Minibinder variants against the flagellar protein FlgN

The target is the bacterial flagellar protein FlgN.

Target sequence: MIENKLKLANSYLLKLIELTQEGIDDIKKARKDRLDKQNKEKNELIANFLQAKSELDEALLALANSKPDVSLQELLSDEINDLLKQLRFNLNTLNAKNKEFAKYIISVKEFYDNLLETMLQDNIQMNGYESKFKSEPTIKFKV

Starting binder sequence: MTEKEIRALVRKLVPKVEKKLGEPVTDDVFEVAVRFFVDFQDDGYTPDESPALLRIISGNAFDN

Here is the predicted structure of the unmutated complex.
Amino acid sequence: MIENKLKLANSYLLKLIELTQEGIDDIKKARKDRLDKQNKEKNELIANFLQAKSELDEALLALANSKPDVSLQELLSDEINDLLKQLRFNLNTLNAKNKEFAKYIISVKEFYDNLLETMLQDNIQMNGYESKFKSEPTIKFKV
Amino acid sequence: MTEKEIRALVRKLVPKVEKKLGEPVTDDVFEVAVRFFVDFQDDGYTPDESPALLRIISGNAFDN
């Protein structure tokens, strides 16, 4: 039933939004210990959403084909139209959250890459040996 | 390195990072970068572990 498939798809998006926001909050505090678990949960939710979306698209196509002389817009109840609006809103919200998360991660990675490049150059100069003596710089070996 | 020294270092890196990203480094991004450098130093993440983890999470964030 289209209504139930829409509700299911929206429920997966809401969970993805929540997980992504948790990741944003963690990254802003430089909390790294849950990132791998959150990534695995996101992957599962993405797969579930894609399956629900596929089933929804099939149901919408079947509905349109059952009454080809009537537009799909006329076939959809006000409740289904509201759920479609919710789906679009949730997708936009998730996309915005993903972009925010990526901004922090990509930026931090870029800072880190530039730091490593600087320290590699300093280590080579300080040691007085050619770069073949060190394959990669390390900032910390062990805690 | 103290947090003050790390903050100064991150500040020096900002122009290179802005050029690479093609957009300004906002204050919130700057503070996040400082916090990460402090925590990488304190937590003992190696350079190899941290970039790989960050790349995986970045890639997953874009798949949607």
């Amino acid at each position: 039933m289209i209504e139930n498939k829409l509700k299911l798809a929206n429920s997966y998006l809401l969970k993805l939004i929540e997980l992504t926001q948790e990741g944003i909050d963690d990254i802003k505090k430089a909390r790294k210990d849950r990132l791998d678990k959150q990534n695995k949960e996101k992957n599962e939710l993405i797969a579930n959403f894609l399956q629900a979306k596929s089933e929804l698209d099939e149901a919408l196509l079947a509905l349109a084909n059952s009454k080809p002389d009537v537009s799909l817009q006329e076939l959809l109840s006000d409740e289904i139209n509201d759920l479609l609006k919710q789906l679009r809103f949730n997708l936009n919200t998730l996309n915005a959250k993903n972009k925010e998360f990526a901004k922090y991660i990509i930026s931090v990675k870029e800072f880190y890459d530039n730091l490593l490049e600087t320290m590699l150059q300093d280590n080579i100069q300080m040691n007085g040996y050619e770069s073949k003596f060190k394959s990669e710089p390390t900032i910390k070996f062990k805690v | 390195m103290t947090e003050k020294e790390i903050r100064a270092l991150v500040r020096k890196l900002v122009p290179k990072v802005e050029k690479k990203l093609g957009e300004p480094v906002t204050d919130d991004v700057f503070e996040v970068a400082v916090r990460f450098f402090v925590d990488f130093q304190d937590d003992g993440y190696t350079p190899d572990e941290s970039p790989a983890l960050l790349r995986i999470i970045s890639g997953n964030a874009f798949d949607n």

All structures and outcomes here are computed predictions, not measurements.

The first design applies p.Asn60Gln to the starting binder, which is the initial baseline. Asn60, in binder helix 3, only grazes target Asn39, Lys42, Asn43 and Ile46. Computed binding stays about the same. The pose shifts, and the longer amide hydrogen-bonds to target Asn39 and rests against Lys42, with no evident benefit. The edit is not kept.

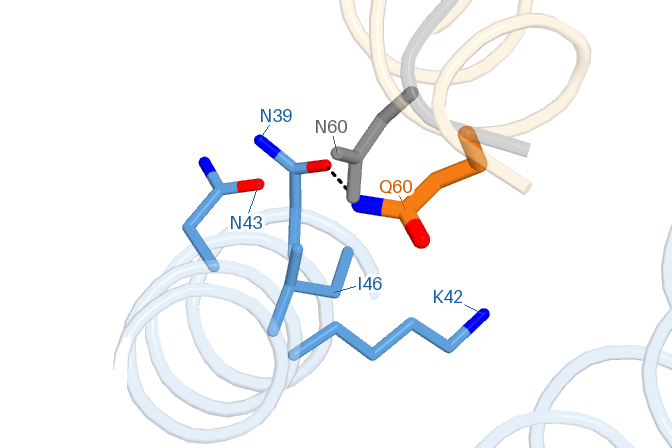
The p.Asn60Gln edit beside target Asn39, Lys42, Asn43 and Ile46, with the old side chain gray, the new one orange and target residues blue. Only one of the repeated predictions is pictured each time, with dashes for its possible hydrogen bonds; some don't hold up in repeat predictions, and the text doesn't count them.

Next, p.Ala61Gly removes the methyl group from a helix 3 residue that makes a backbone hydrogen bond with target Asn98. The design is level by the score, and Ala61 stays. In a shifted pose, glycine only brushes target Phe101. Binder Leu54 and Ile57 gain packing while Asp39 and Tyr45 lose contact with target Lys32, changes that may offset each other.

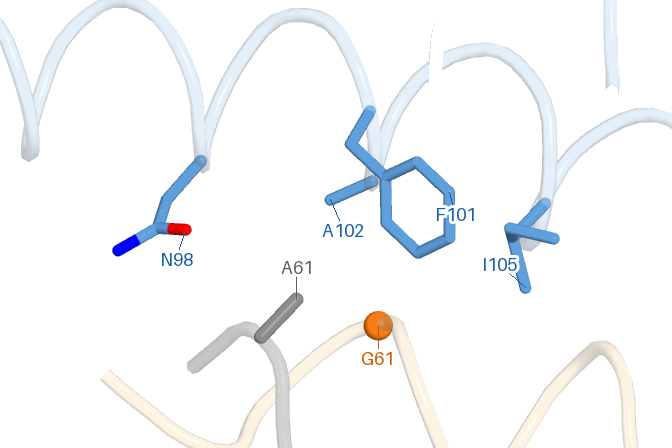
The p.Ala61Gly edit with target Asn98, Phe101, Ala102 and Ile105.

In helix 2, p.Val29Phe enlarges a side chain that lies against target Lys103 and Tyr104. This design is a poorer predicted binder and is set aside. Its placement on the target is too uncertain for contacts to be read, but the rigid ring may be too large for the space valine occupies.

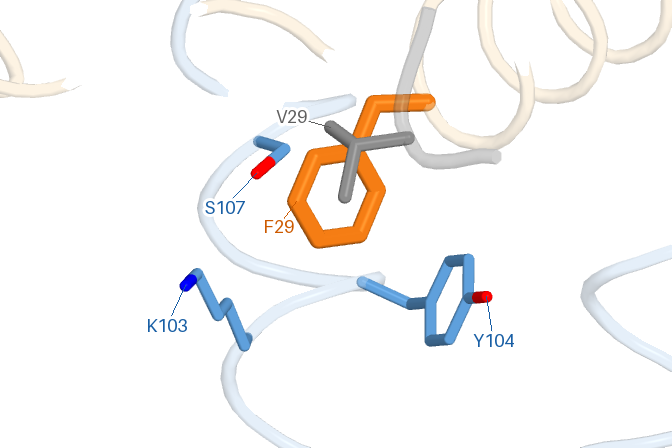
The p.Val29Phe edit with target Lys103, Tyr104 and Ser107.

The neighboring edit, p.Asp28Thr, replaces an aspartate that forms a salt bridge with target Lys103 and both hydrogen-bonds to and leans on Tyr104. Computed binding goes down, so Asp28 stays. No reliable pose emerges. Neutral threonine cannot form a salt bridge, and the lost charge is a plausible cause.

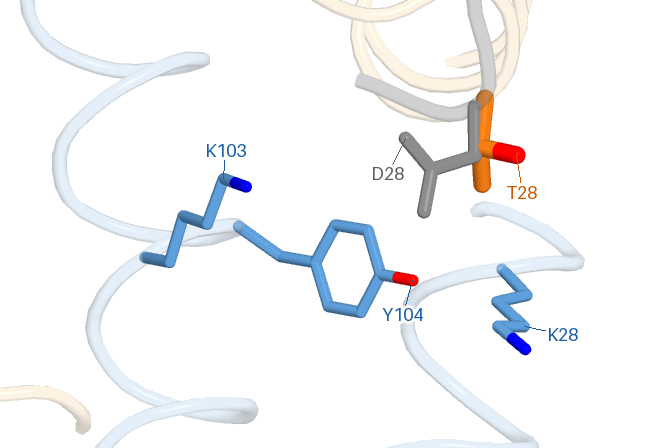
The p.Asp28Thr edit with target Lys28, Lys103 and Tyr104.

Further along helix 2, p.Arg35Val shortens a residue that touches target Lys29 and Ala30. The edit is expected to make little difference, and the baseline stands. Valine meets the same residues, suggesting that this contact needs neither the charge nor the reach of arginine.

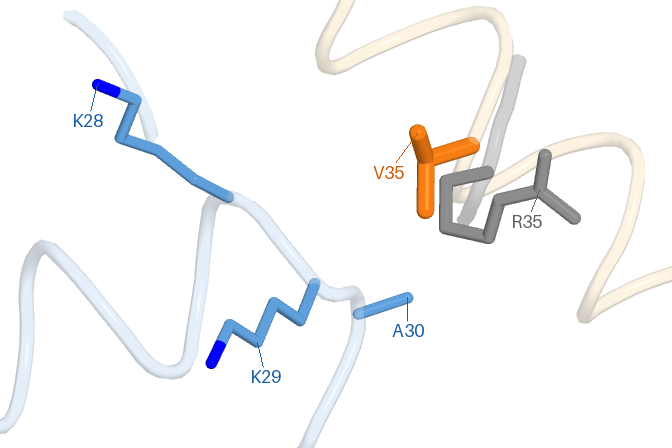
The p.Arg35Val edit with target Lys28, Lys29 and Ala30.

The edit p.Ile56Arg puts a long, positive side chain in helix 3, where isoleucine has only marginal contact with target Asn39. The design is predicted to bind more tightly and becomes the baseline. Arginine also just grazes Asn39, so its own contacts do not explain the gain. The pose shifts, however: binder Lys20 forms a salt bridge with target Glu117, binder Phe36 gains a backbone hydrogen bond with target Tyr112, and binder Pro47 moves from target Leu116 to Leu115. Binder Tyr45 leaves target Lys32. The benefit may come from this altered seating.

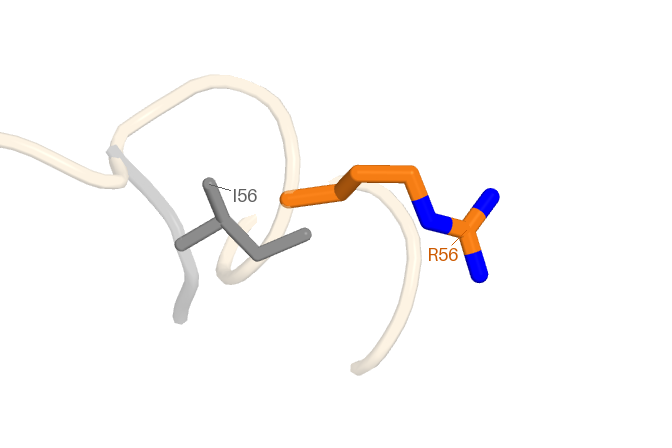
The p.Ile56Arg edit, with the old binder laid onto the new pose and no target residue near enough to draw.

With Arg56 in place, p.Val29Ile adds a carbon to the valine that contacts target Lys103 and Tyr104. Predicted binding is essentially unchanged, and valine is retained. Isoleucine keeps those contacts and reaches target Ser107, while binder Arg56 pairs with target Asp36. Position 29 seems to accept modest aliphatic growth more readily than an aromatic ring.

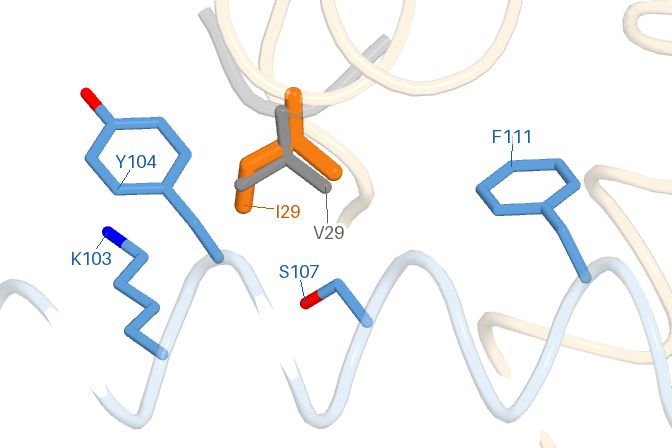
The p.Val29Ile edit with target Lys103, Tyr104, Ser107 and Phe111.

The next design, p.Asp28Glu, lengthens the acid that engages target Lys103 and Tyr104. By the score it is comparable to the baseline, which stays. Glutamate preserves the Tyr104 interactions and moves its salt bridge to target Lys28. Set beside the threonine result, this suggests that having a carboxylate matters more than which lysine it meets.

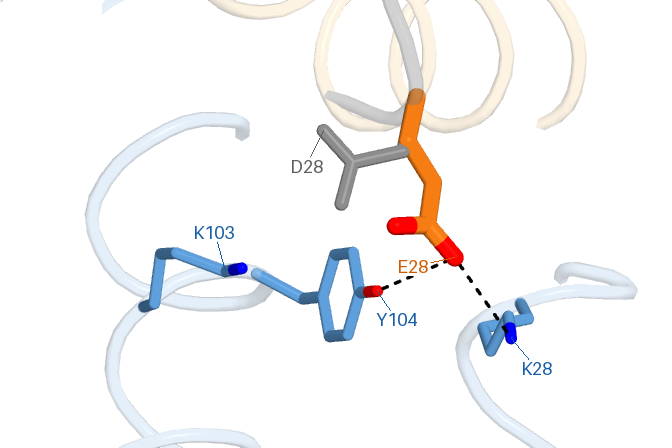
The p.Asp28Glu edit with target Lys28, Lys103 and Tyr104.

In helix 3, p.Pro51Ala replaces a proline resting on target Tyr112 and Leu116. Computed binding goes up, and Ala51 joins Arg56 in the baseline. Alanine only skims target Tyr112, Asp113 and Leu116. Elsewhere, binder Asp39, Asp43 and Tyr45 gain contacts with target Lys32, while binder Val32, Phe36 and Ser58 give up some of theirs. Alanine restores the backbone NH that proline lacks, so a more regular helix is a likelier explanation than direct packing.

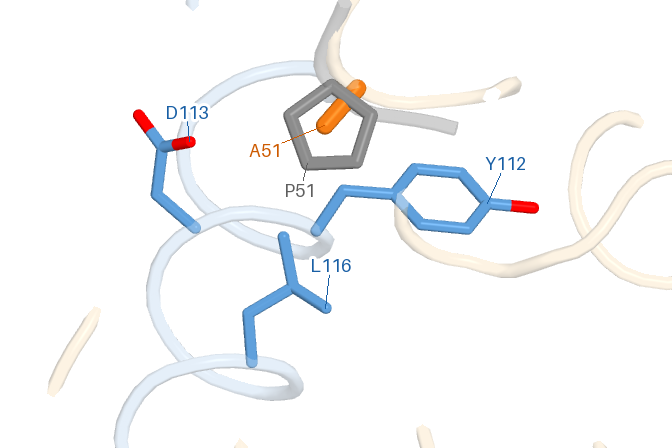
The p.Pro51Ala edit with target Tyr112, Asp113 and Leu116.

One turn on, p.Arg55Lys exchanges an arginine that lies along target Lys109 and forms a salt bridge with Asp113. The predicted effect is neutral, and Arg55 remains. Lysine keeps the Lys109 contact without the bridge, which therefore appears dispensable.

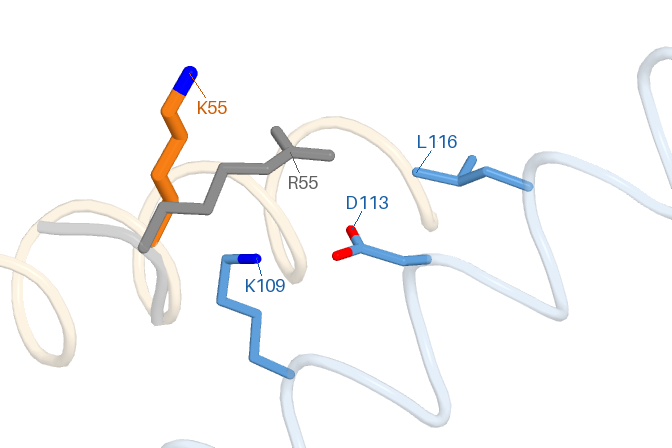
The p.Arg55Lys edit with target Lys109, Asp113 and Leu116.

Back in helix 2, p.Val32Trp places an indole ring where valine touches target Tyr104. The design is predicted to bind far more weakly and is dropped. Tryptophan contacts target Lys28, Tyr104 and Val108, but binder Asp28 loses both its salt bridge to target Lys103 and its hydrogen bond to Tyr104. The bulky ring probably disrupts these polar interactions a turn away, at a cost its extra packing cannot repay.

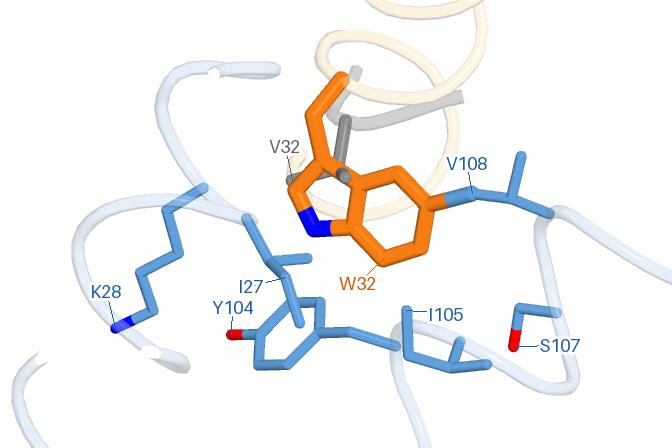
The p.Val32Trp edit with target residues including Ile27, Lys28, Tyr104 and Val108.

The edit p.Ser58Ala removes a helix 3 hydroxyl at the fringe of target Ile105, Ile106 and Lys109. Computed binding holds steady, and the baseline keeps serine. Alanine is just as loosely engaged with these residues, so the hydroxyl seems to contribute little.

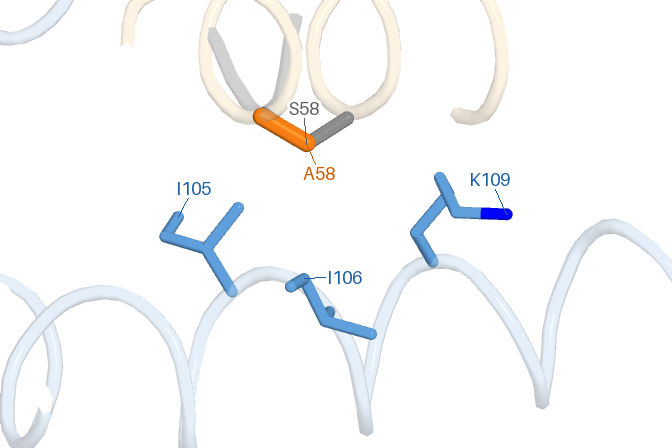
The p.Ser58Ala edit with target Ile105, Ile106 and Lys109.

In p.Phe37Leu, an aliphatic side chain replaces the helix 2 ring nestled against target Phe111, Tyr112 and Leu115. This design is inferior by the score, so Phe37 stays. Leucine retains Tyr112 and Leu115 but misses Phe111. Binder Phe40 also loses target Tyr112, and binder Pro47 loses target Leu115. This hydrophobic patch appears to need the broader ring, and new polar contacts from binder Lys16 do not compensate.

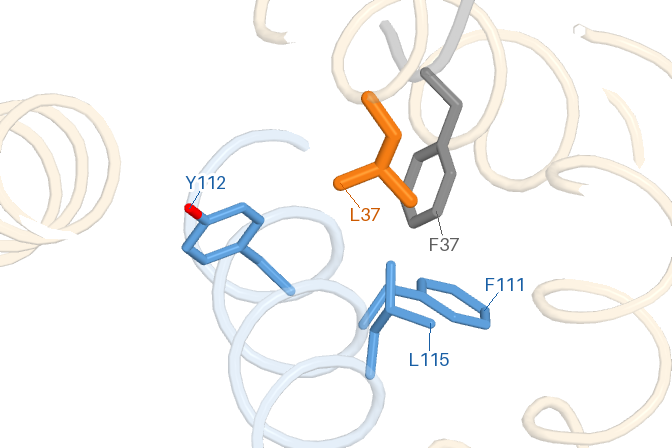
The p.Phe37Leu edit with target Phe111, Tyr112 and Leu115.

Returning to helix 3, p.Asn60Ala removes an amide that, in the current baseline, touches and hydrogen-bonds to target Asn39. The design is an equivalent predicted binder and is not adopted. Alanine scarcely reaches Asn39, while binder Phe62 picks up target Ala102. As with glutamine, hydrogen bonding here seems to count for little.

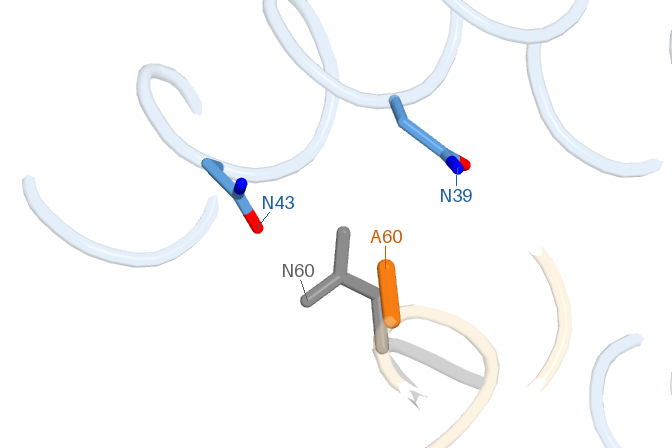
The p.Asn60Ala edit with target Asn39 and Asn43.

The edit p.Arg56Asn substitutes a short, neutral amide for the arginine, which now forms a salt bridge with target Asp36. It is expected to hurt binding, and Arg56 is kept. Asparagine loses the bridge and only brushes target Asn39. Since isoleucine also ranks below arginine, a long, positive side chain probably suits this spot near the target's acid.

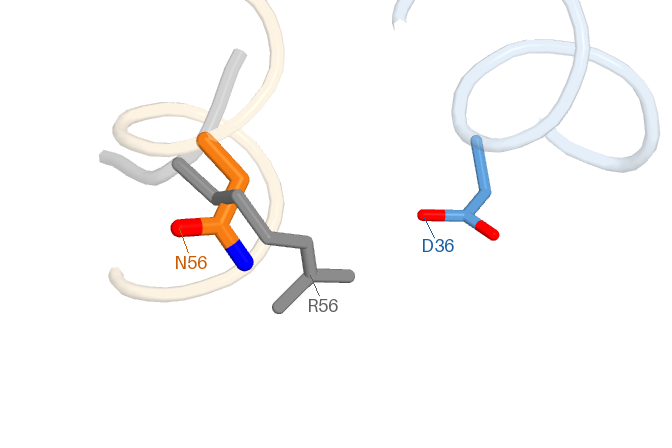
The p.Arg56Asn edit with target Asp36.

In helix 2, p.Asp39Tyr replaces an aspartate that sits against target Ala30 and makes a backbone hydrogen bond with Lys32. Computed binding hardly moves, leaving the baseline as it is. Tyrosine keeps the Ala30 contact but loses the hydrogen bond, and binder Asp43 parts from target Lys32. The ring seems tolerated without adding anything overall.

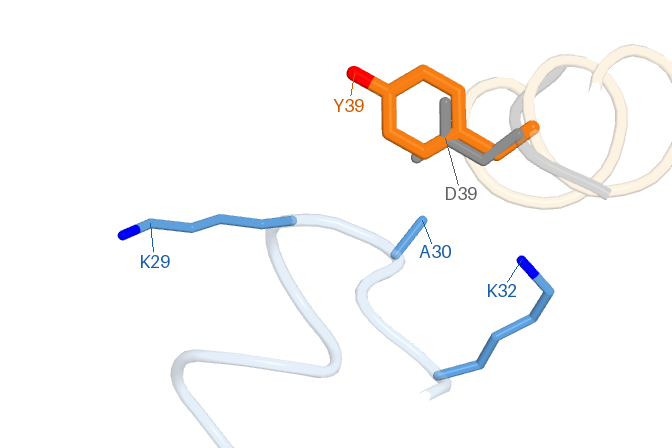
The p.Asp39Tyr edit with target Lys29, Ala30 and Lys32.

At the same position, p.Asp39Ser puts a small hydroxyl in place of the acid that contacts target Ala30 and Lys32. The design is a better predicted binder, and Ser39 enters the baseline. Serine hydrogen-bonds to the backbone of Ala30 and to Lys32, although binder Ile57 and Asn60 lose interactions with target Asn39. A hydroxyl can both donate and accept hydrogen bonds. Serine probably holds it at a suitable distance for this target loop, whereas tyrosine carries it much farther out.

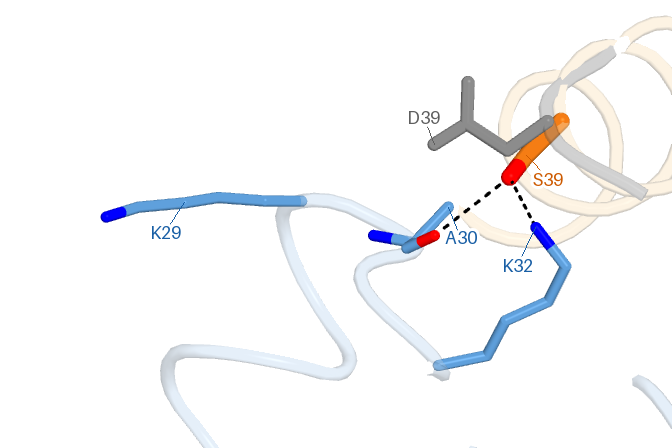
The p.Asp39Ser edit with target Lys29, Ala30 and Lys32.

Near the start of helix 3, p.Asp48Glu extends an acid that barely reaches target Leu116. Predicted binding is much the same, and Asp48 stays. Glutamate does lie against Leu116, but a charged side chain touching a leucine apparently offers little.

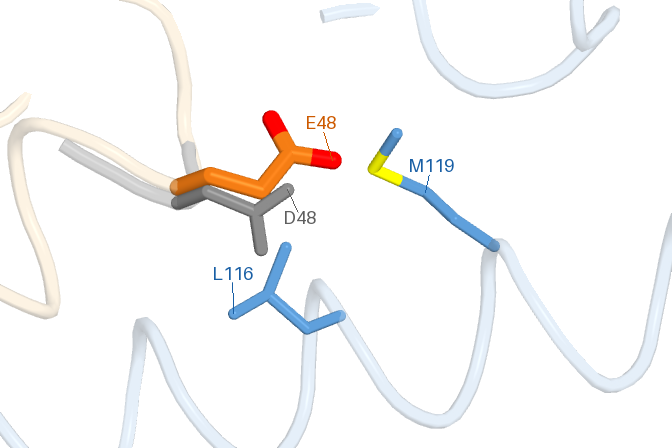
The p.Asp48Glu edit with target Leu116 and Met119.

The best design overall carries p.Pro51Ala, p.Ile56Arg and p.Asp39Ser, and it is a far better predicted binder than the start, with a confidently modelled interface.

Final binder sequence: MTEKEIRALVRKLVPKVEKKLGEPVTDDVFEVAVRFFVSFQDDGYTPDESAALLRRISGNAFDN

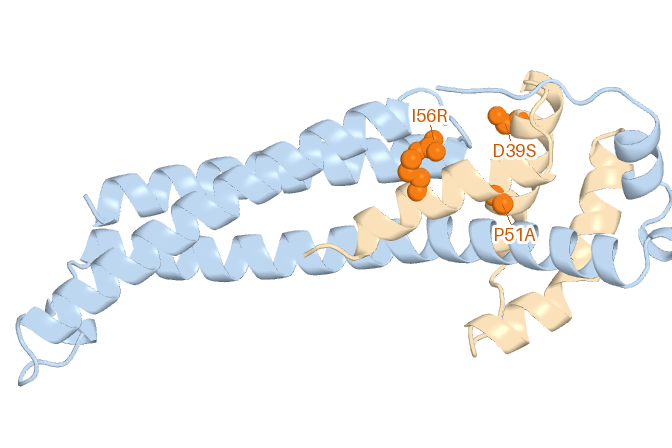
The whole final complex, with the target pale blue, the binder pale orange and side chains that differ from the start as orange spheres.

Against FlgN, the predictions favor a binder that covers the hydrophobic surface around target Phe111, Tyr112 and Leu115. Binder Phe37 does this better than leucine, supported by helix 1 leucines and valines. Binder Phe36, Leu54 and Ile57 extend the modelled packing toward target Val108 and Ile105, although these supporting positions are untested. Near target Lys103 and Tyr104, the preference is for an acid at binder position 28, valine or isoleucine at 29, and a compact residue such as valine at 32.

Around that core, the predictions favor serine at binder position 39 for the target's Ala30 and Lys32 loop, alanine over proline at 51, and arginine at 56 within reach of target Asp36. Binder positions 35, 48, 55, 58, 60 and 61 tolerate the substitutions tried. The changes they disfavor are large aromatic rings at 29 or 32, loss of the acid at 28, loss of the ring at 37, and a shorter, uncharged residue at 56.